Biochemist: The target is ribonuclease VapC from Comamonadaceae: MTELVVVDASVLLAIALPDPQANKDYAMALLFAIDKGDVIPVLTHLCHHEVAAKLVRKVRGQVITAAKARAFFDLLADISFQHVVDIRDAQTLYADAMKLGCGSYDGAYVRAALDHNAQLATLDKKLFPHLAANGVERWVP

The starting minibinder is: MSVDELIEKYEKIMMEYYEELRKMDDEDEDDYVDVVLELLKAYRMLRKLRKIKEEMKREGEEEEN

A model of the two together, with the target as the first chain:
């Protein structure tokens, strides 16, 4: 049975960069679930911004080379992500965040999960109360 | 080597790189990322092999029908 799972930037970054072992185990389990066909991963536009921003900082801070960041993105592109198209204006995003009871960035993830009847894969503990409050199940391996 | 055997091979390679990541103390993120890239290259091959297997299954079904 295949399930849609919205994927938070924290999970993609746990694949790419050092992170606590439990976080890497979670991210690796997601990669295997995608490979087995159990999960169709869904990315928000915000998730793309967050991953890009993190790797820009790592390259500019000379923590990793630009060539390695490019290689990571090339390999990531081979994963068949479903992408959320979100053209909501600021007023609409604000009203939705107020309704969901969270920040507008967190709200973009929660709303994507609600609209797709999807779980949310995340390692960001700040999201957990907002998932519970809005009836979104956190994906677990 | 069959497609199924190659899939098993690349699953094992991916897990071996993941075990290597577990042993790294994360002292140098650039070196850590080298191993991540090798793991993802194995994952890419695994995805490609699964597509080939699915195509072979589809062609077999079309020929039978």
């Amino acid at each position: 049975m295949t399930e849609l799972v919205v994927v938070d930037a924290s999970v993609l970054l746990a694949i790419a960069l050092p992170d606590p072992q439990a976080n890497k185990d979670y991210a690796m389990a997601l990669l295997f679930a995608i490979d087995k066909g159990d999960v169709i991963p869904v990315l928000t536009h915000l998730c793309h911004h967050e991953v890009a921003a993190k790797l820009v900082r790592k390259v500019r801070g000379q923590v990793i080379t630009a060539a390695k960041a490019r290689a990571f993105f090339d390999l990531l592109a081979d994963i068949s992500f479903q992408h959320v198209v979100d053209i909501r204006d600021a007023q609409t995003l604000y009203a939705d965040a107020m309704k969901l009871g969270c920040g507008s960035y967190d709200g973009a993830y929660v709303r994507a999960a609600l609209d797709h009847n999807a779980q949310l894969a995340t390692l960001d503990k700040k999201l957990f109360p907002h998932l519970a409050a809005n009836g979104v199940e956190r994906w677990v391996p | 080597m069959s497609v199924d055997e190659l899939i098993e091979k690349y699953e094992k390679i991916m897990m071996e790189y993941y075990e290597e990541l577990r042993k790294m103390d994360d002292e140098d993120e650039d070196d850590y990322v080298d191993v991540v890239l090798e793991l993802l290259k194995a994952y890419r091959m695994l995805r490609k092999l699964r597509k080939i297997k699915e195509e072979m299954k589809r062609e077999g079904e079309e020929e039978e029908n």

All structures and changes in binding here are computed, not measured.

Biochemist: Up, down, or flat: binding after swapping the binder's arginine 22 to leucine, leucine 39 to isoleucine, leucine 40 to valine and arginine 50 to asparagine?

Structural biologist: Down, by prediction, so the start remains the baseline. The arginines' salt bridges to target Asp25 and Asp35 disappear, as neutral replacements cannot pair charges. Ile39 loses target Met28, the shorter Val40 trades target Phe72 for Met28, and the binder shifts position.

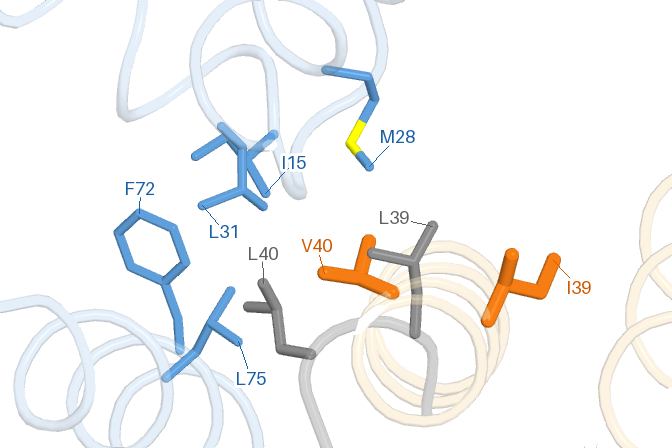
Leucine 40 to valine and leucine 39 to isoleucine near target Ile15, Met28, Phe72 and Leu75, with old side chains gray, new ones orange and target residues blue. The close-ups each come from a single predicted structure, whose polar contacts are dashed; only those that persist from model to model count as bonds in the text.

Biochemist: Consider methionine 14 to glutamate, tyrosine 32 to asparagine, leucine 40 to tyrosine and leucine 46 to valine. Worth it?

Structural biologist: Probably not; predicted binding falls sharply, with no reliable placement. In the baseline, Met14 lies against target Leu31 and Phe32, and Leu40 against target Ile15, Phe72 and Leu75. These greasy patches may reject a charge or a bulky polar ring.

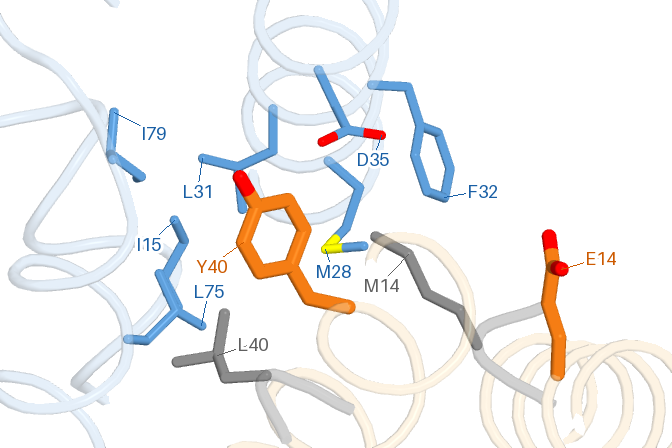
Leucine 40 to tyrosine and methionine 14 to glutamate, with target Ile15, Leu31, Phe32 and Leu75.

Biochemist: How would binding shift with valine 33 to aspartate, aspartate 34 to glutamate, valine 36 to leucine and arginine 47 to phenylalanine?

Structural biologist: It would likely weaken greatly, and the model finds no convincing complex. Asp33 may bury a charge where valine meets target Ile64, while Phe47 cannot replace arginine's hydrogen bond to the backbone of target Ile34.

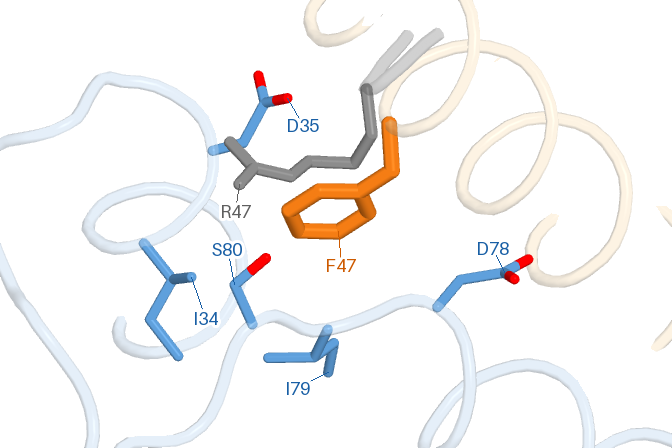
Arginine 47 to phenylalanine, with target Ile34, Asp35 and Asp78.

Biochemist: State how arginine 22 to glutamine, glutamate 29 to valine, leucine 46 to proline and arginine 47 to lysine alter the interaction.

Structural biologist: The predicted interaction is diminished. Gln22 and Val29 keep their packing but lose salt bridges to target Asp25 and Lys58. Lys47 finds new hydrogen bonds at target Asp78 and Ser80, but Pro46 scarcely reaches target Asp35 and may distort the binder's second helix.

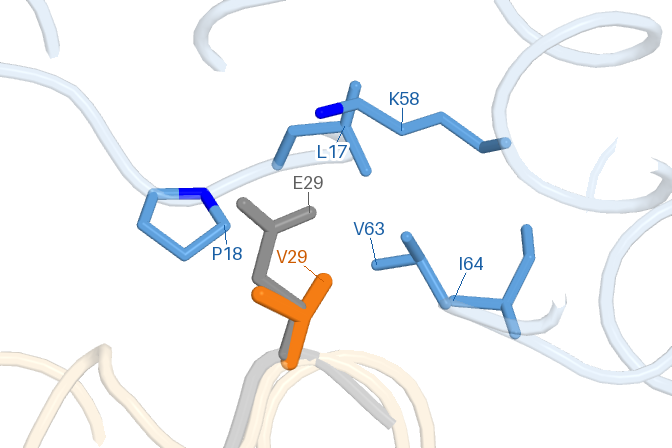
Glutamate 29 to valine, with target Pro18, Lys58 and Val63.

Biochemist: Classify aspartate 30 to lysine, valine 36 to isoleucine, arginine 44 to lysine and leucine 46 to phenylalanine: enhancing, neutral, or detrimental?

Structural biologist: Strongly detrimental in the prediction, leaving the binder's position uncertain. Baseline Asp30 hydrogen-bonds to the backbone of target Thr65 and pairs with target Lys68, which a lysine would probably repel. Arg44's grip on target Asp74 and Asp78 may suffer too.

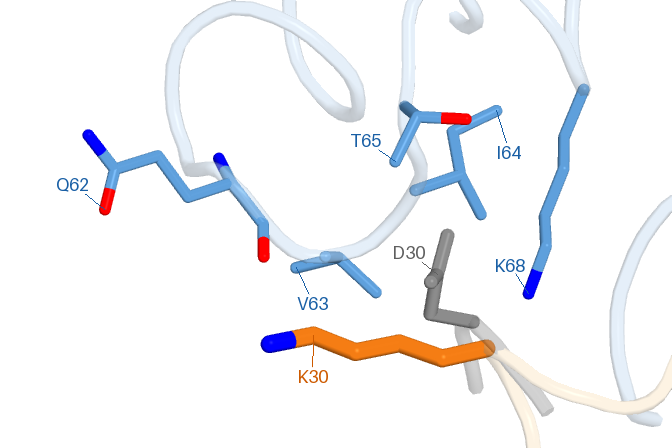
Aspartate 30 to lysine, with target Ile64, Thr65 and Lys68.

Biochemist: Up, down, or flat after tyrosine 17 to lysine, tyrosine 32 to glutamine, tyrosine 43 to phenylalanine and arginine 50 to tryptophan?

Structural biologist: Predicted down. Phe43 still packs but lacks the hydroxyl that bonds to the backbone of target Leu31. Trp50 hydrogen-bonds to target Asp35 without the salt bridge. Gln32 keeps target Pro18 but loses Leu17 and Lys24, and position 17 has no lasting contact either way.

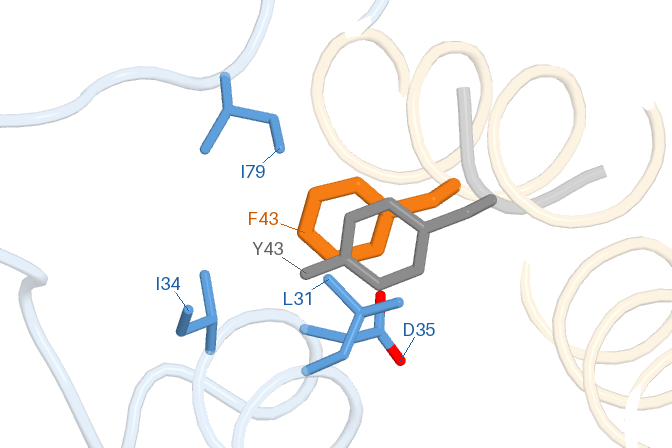
Tyrosine 43 to phenylalanine, with target Leu31, Ile34, Asp35 and Ile79.

Biochemist: Are lysine 23 to glutamate, valine 33 to methionine and glutamate 54 to arginine worth it?

Structural biologist: Probably, yes. A gain in binding is predicted, and this becomes the baseline. Met33 keeps valine's contacts with target Ile64 and Lys68 and also reaches Ala16 and Phe72, suggesting that a longer, flexible side chain fills spare room. Positions 23 and 54 make no stable contact, though their charge reversals could contribute.

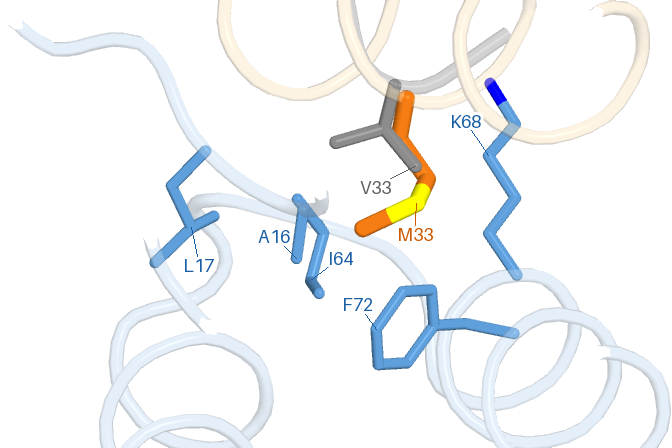
Valine 33 to methionine, with target Ala16, Ile64, Lys68 and Phe72.

Biochemist: How would binding shift with methionine 15 to isoleucine, tyrosine 18 to asparagine, arginine 22 to aspartate and leucine 39 to phenylalanine?

Structural biologist: It would probably strengthen, so all four join the baseline. The binder's Ile15 adds target Met28 to its Phe32 contact, and Phe39 extends from target Met28 to Leu31. Asn18 keeps a hydrogen bond to target Asp25, while Asp22 gives up the salt bridge there. Better hydrophobic packing may outweigh the lost polar contacts.

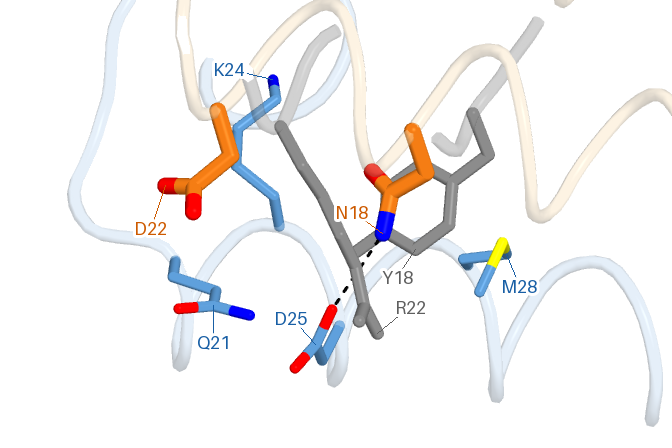
Tyrosine 18 to asparagine and arginine 22 to aspartate, with target Gln21, Lys24, Asp25 and Met28.

Biochemist: State what aspartate 26 to leucine, lysine 41 to alanine, leucine 46 to phenylalanine and arginine 50 to isoleucine do to the interaction.

Structural biologist: It is greatly diminished in the model. Ile50 forfeits the salt bridge to target Asp35, and little Ala41 only grazes target Leu75. Leu26 and Phe46 keep their predecessors' partners, so the lost charge pair and packing are likelier causes.

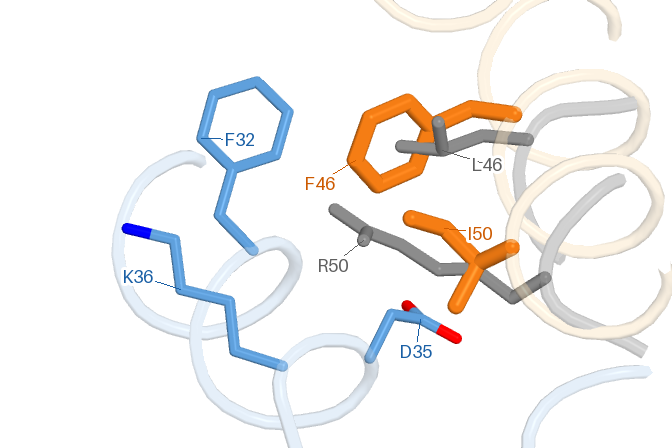
Leucine 46 to phenylalanine and arginine 50 to isoleucine, with target Phe32, Asp35 and Lys36.

Biochemist: Enhancing, neutral, or detrimental: aspartate 30 to glutamate, phenylalanine 39 to leucine and arginine 47 to tyrosine?

Structural biologist: Predicted detrimental. Glu30 preserves aspartate's network and adds contact with target Thr65. However, Leu39 loses target Leu31 and Tyr47 hardly meets target Asp35, so thinner packing may be responsible.

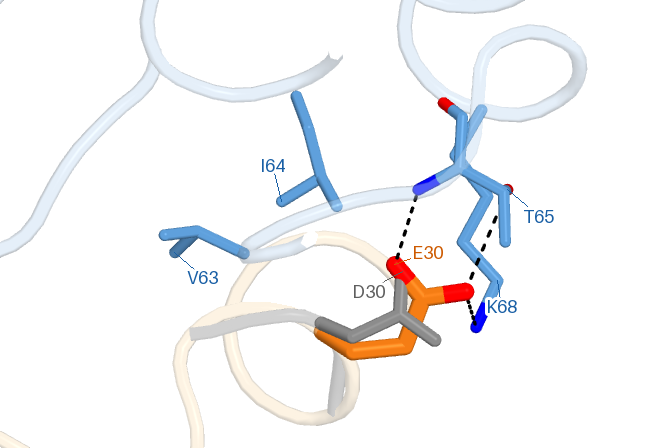
Aspartate 30 to glutamate, with target Val63, Ile64, Thr65 and Lys68.

Biochemist: Up, down, or flat after aspartate 26 to leucine, aspartate 30 to histidine, tyrosine 43 to leucine and arginine 47 to leucine?

Structural biologist: Down, the model says. His30 keeps none of aspartate's links to target Val63, Ile64, Thr65 and Lys68. Leu43 still packs but loses tyrosine's hydrogen bonds to the target backbone, and Leu47 moves from target Asp35 to Ile79. Packing alone seems a poor replacement for these polar anchors.

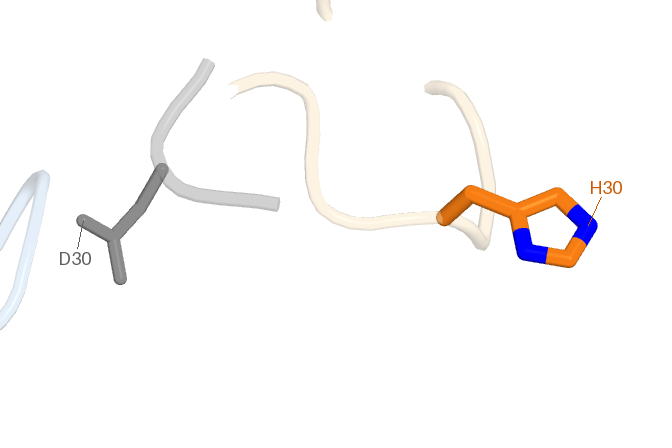
Aspartate 30 to histidine, with the old binder laid onto the new pose and no target residue near enough to draw.

Biochemist: What about lysine 12 to asparagine, aspartate 28 to serine, tyrosine 32 to glutamine and lysine 53 to tyrosine? Worth it?

Structural biologist: Probably, yes; predicted binding rises, giving a new baseline. The swapped residues' contacts don't explain it: Gln32 gives up target Leu17 and Lys24 and just brushes Pro18, while the others have no lasting contact. Elsewhere, the binder's Asn18 gains hydrogen bonds to target Gln21, and its Arg54 to the backbone of target Asp35. Gln32 also appeared in a losing step, so it earns no individual credit.

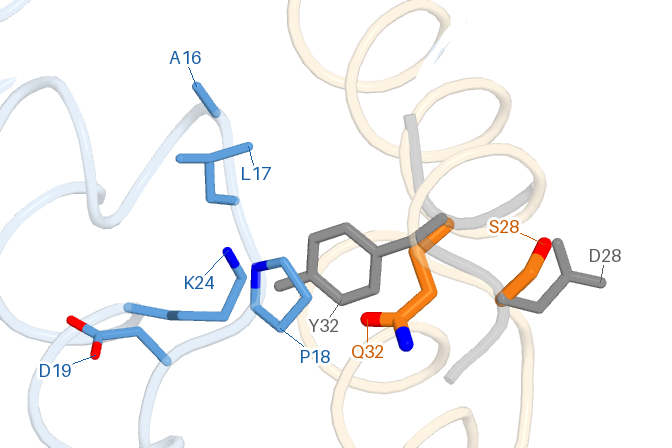
Tyrosine 32 to glutamine and aspartate 28 to serine, with target Leu17, Pro18 and Lys24.

Biochemist: How would binding shift with asparagine 18 to glutamine, leucine 40 to aspartate, arginine 44 to lysine and arginine 54 to glutamine?

Structural biologist: It would likely weaken severely, with no dependable docking. Asp40 would put a charge against target Ile15, Phe72 and Leu75, probably at a high cost in shedding water. The longer Gln18 might also upset the hydrogen bonds to target Gln21 and Asp25.

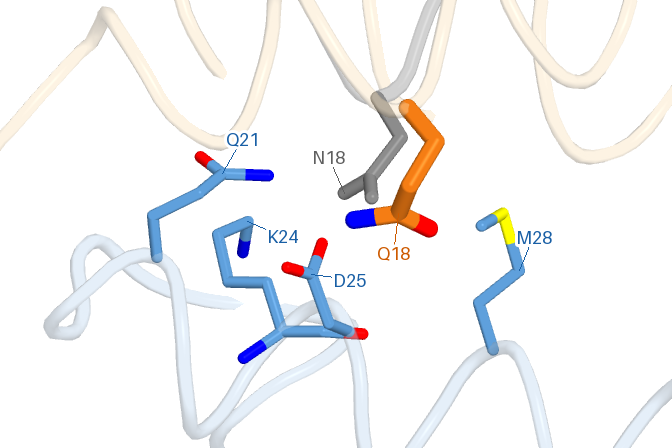
Asparagine 18 to glutamine, with the variant laid onto the earlier design's pose beside target Gln21, Asp25 and Met28.

Biochemist: State how glutamate 11 to tyrosine, aspartate 34 to methionine, lysine 41 to glutamine and arginine 44 to glutamine alter the interaction.

Structural biologist: It is predicted to be much diminished, and the binding geometry is unresolved. Baseline Asp34 pairs with target Lys68, and Arg44 with target Asp78. Neutralizing both plausibly loosens the second helix.

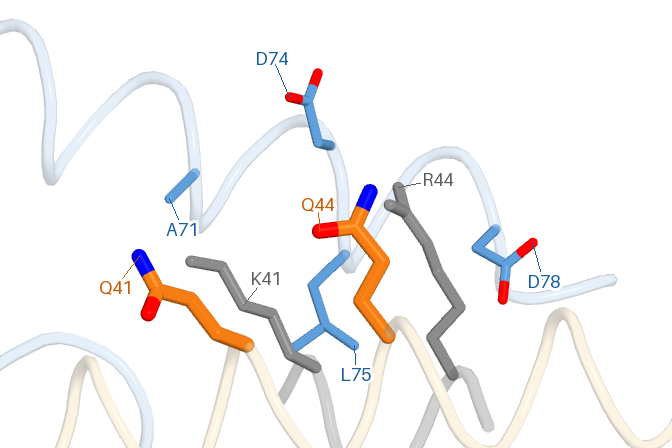
Arginine 44 to glutamine and lysine 41 to glutamine, with target Asp74, Leu75 and Asp78.

Biochemist: How do you classify aspartate 30 to histidine, phenylalanine 39 to methionine, arginine 47 to glutamine and arginine 54 to lysine?

Structural biologist: Heavily detrimental, as modelled, without a trustworthy complex. The swaps remove the charges paired with target Lys68 at position 30 and target Asp35 at position 47, plus the ring against target Met28 and Leu31. Any of these could matter.

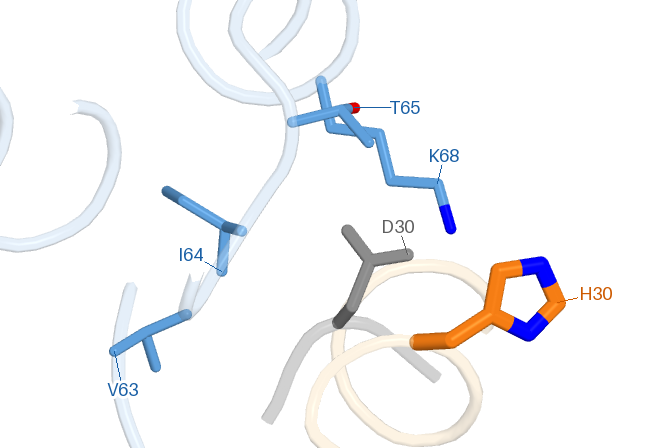
Aspartate 30 to histidine, with the variant laid onto the earlier design's pose beside target Val63, Thr65 and Lys68.

Biochemist: Up, down, or flat after glutamate 11 to aspartate, tyrosine 43 to phenylalanine, arginine 44 to glutamine and arginine 50 to lysine?

Structural biologist: Far down, in the prediction. Lys50 keeps the salt bridge to target Asp35, but Gln44 reduces the one to target Asp78 to a hydrogen bond and loses Leu75. Phe43 drops its bond to target Leu31's backbone, and Asp11 nearly leaves target Phe32. Modest losses seem to accumulate.

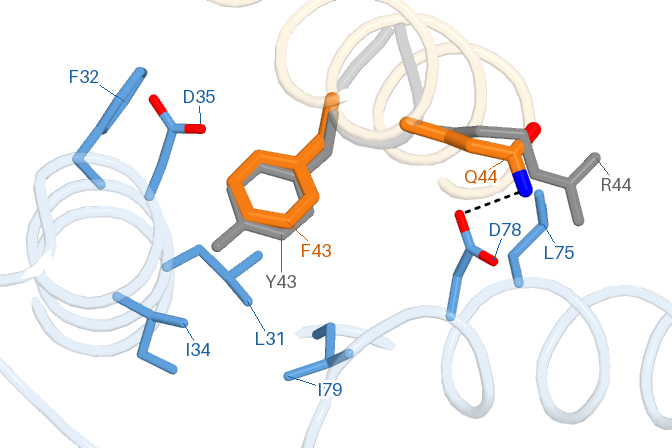
Tyrosine 43 to phenylalanine and arginine 44 to glutamine, with target Leu31, Asp35, Leu75 and Asp78.

Biochemist: Are valine 36 to alanine, methionine 45 to threonine, lysine 57 to glutamate and glutamate 64 to glycine worth it?

Structural biologist: Not for binding; little change is expected, so the baseline stays. Ala36 keeps target Ala16 and loses target Ile15, which the binder's Phe39 now touches, perhaps compensating. The other swaps make no sustained target contact.

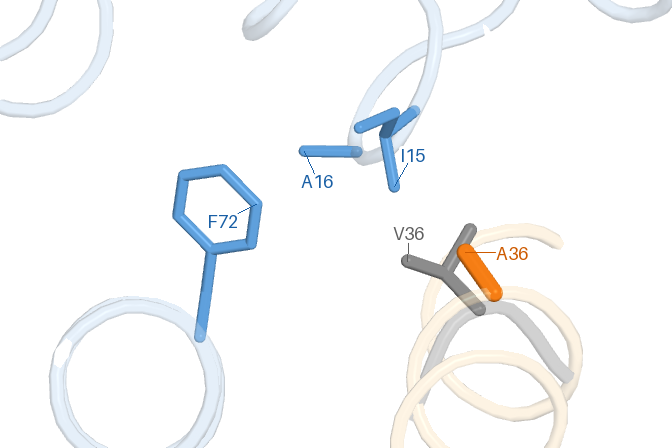
Valine 36 to alanine, with target Ile15, Ala16 and Phe72.

Biochemist: Which design is best overall?

Structural biologist: The baseline combining the steps that introduce Met33, Phe39 and Gln32. It is predicted to bind far better than the start, with a confidently modelled interface: MSVDELIEKYENIMIEYNEELDEMDDESEDDQMDVVLEFLKAYRMLRKLRKIYREMKREGEEEEN

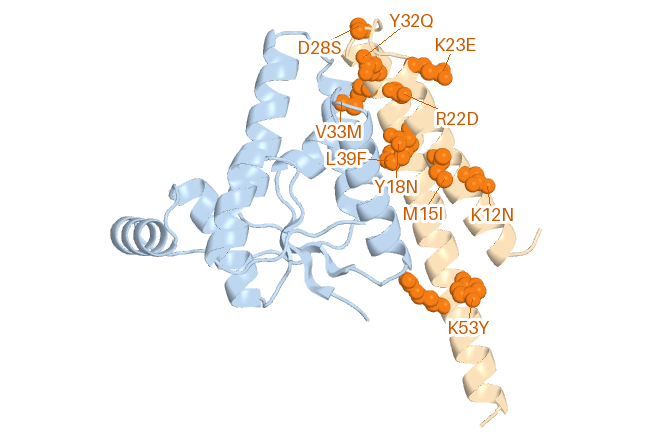
The final complex, with the target pale blue, the binder pale orange and side chains that differ from the start as orange spheres.

Biochemist: What does this target want from a binder?

Structural biologist: The predictions favor a hydrophobic center with matched charges around it, although grouped swaps leave each residue's share uncertain. The binder's Met33, Leu37 and Leu40 cover the patch around target Ala16, Phe72 and Leu75, while its Met14, Ile15 and Phe39 cover target Met28, Leu31 and Phe32.

At the edges, they favor acidic binder residues at 29, facing target Lys58, and at 30 and 34, facing target Lys68. Arginine suits position 44, opposite target Asp78, and positions 47 and 50, opposite target Asp35. The binder's Tyr43 supplies both packing and a hydroxyl for the target backbone, and its compact Asn18 bonds to target Gln21 and Asp25.

They argue against charges in the hydrophobic center, proline within the second helix, and removing that hydroxyl or those charge pairs. Binder positions 22, 32 and 36 appear more forgiving, since each can give up contacts in a design whose predicted binding holds or improves.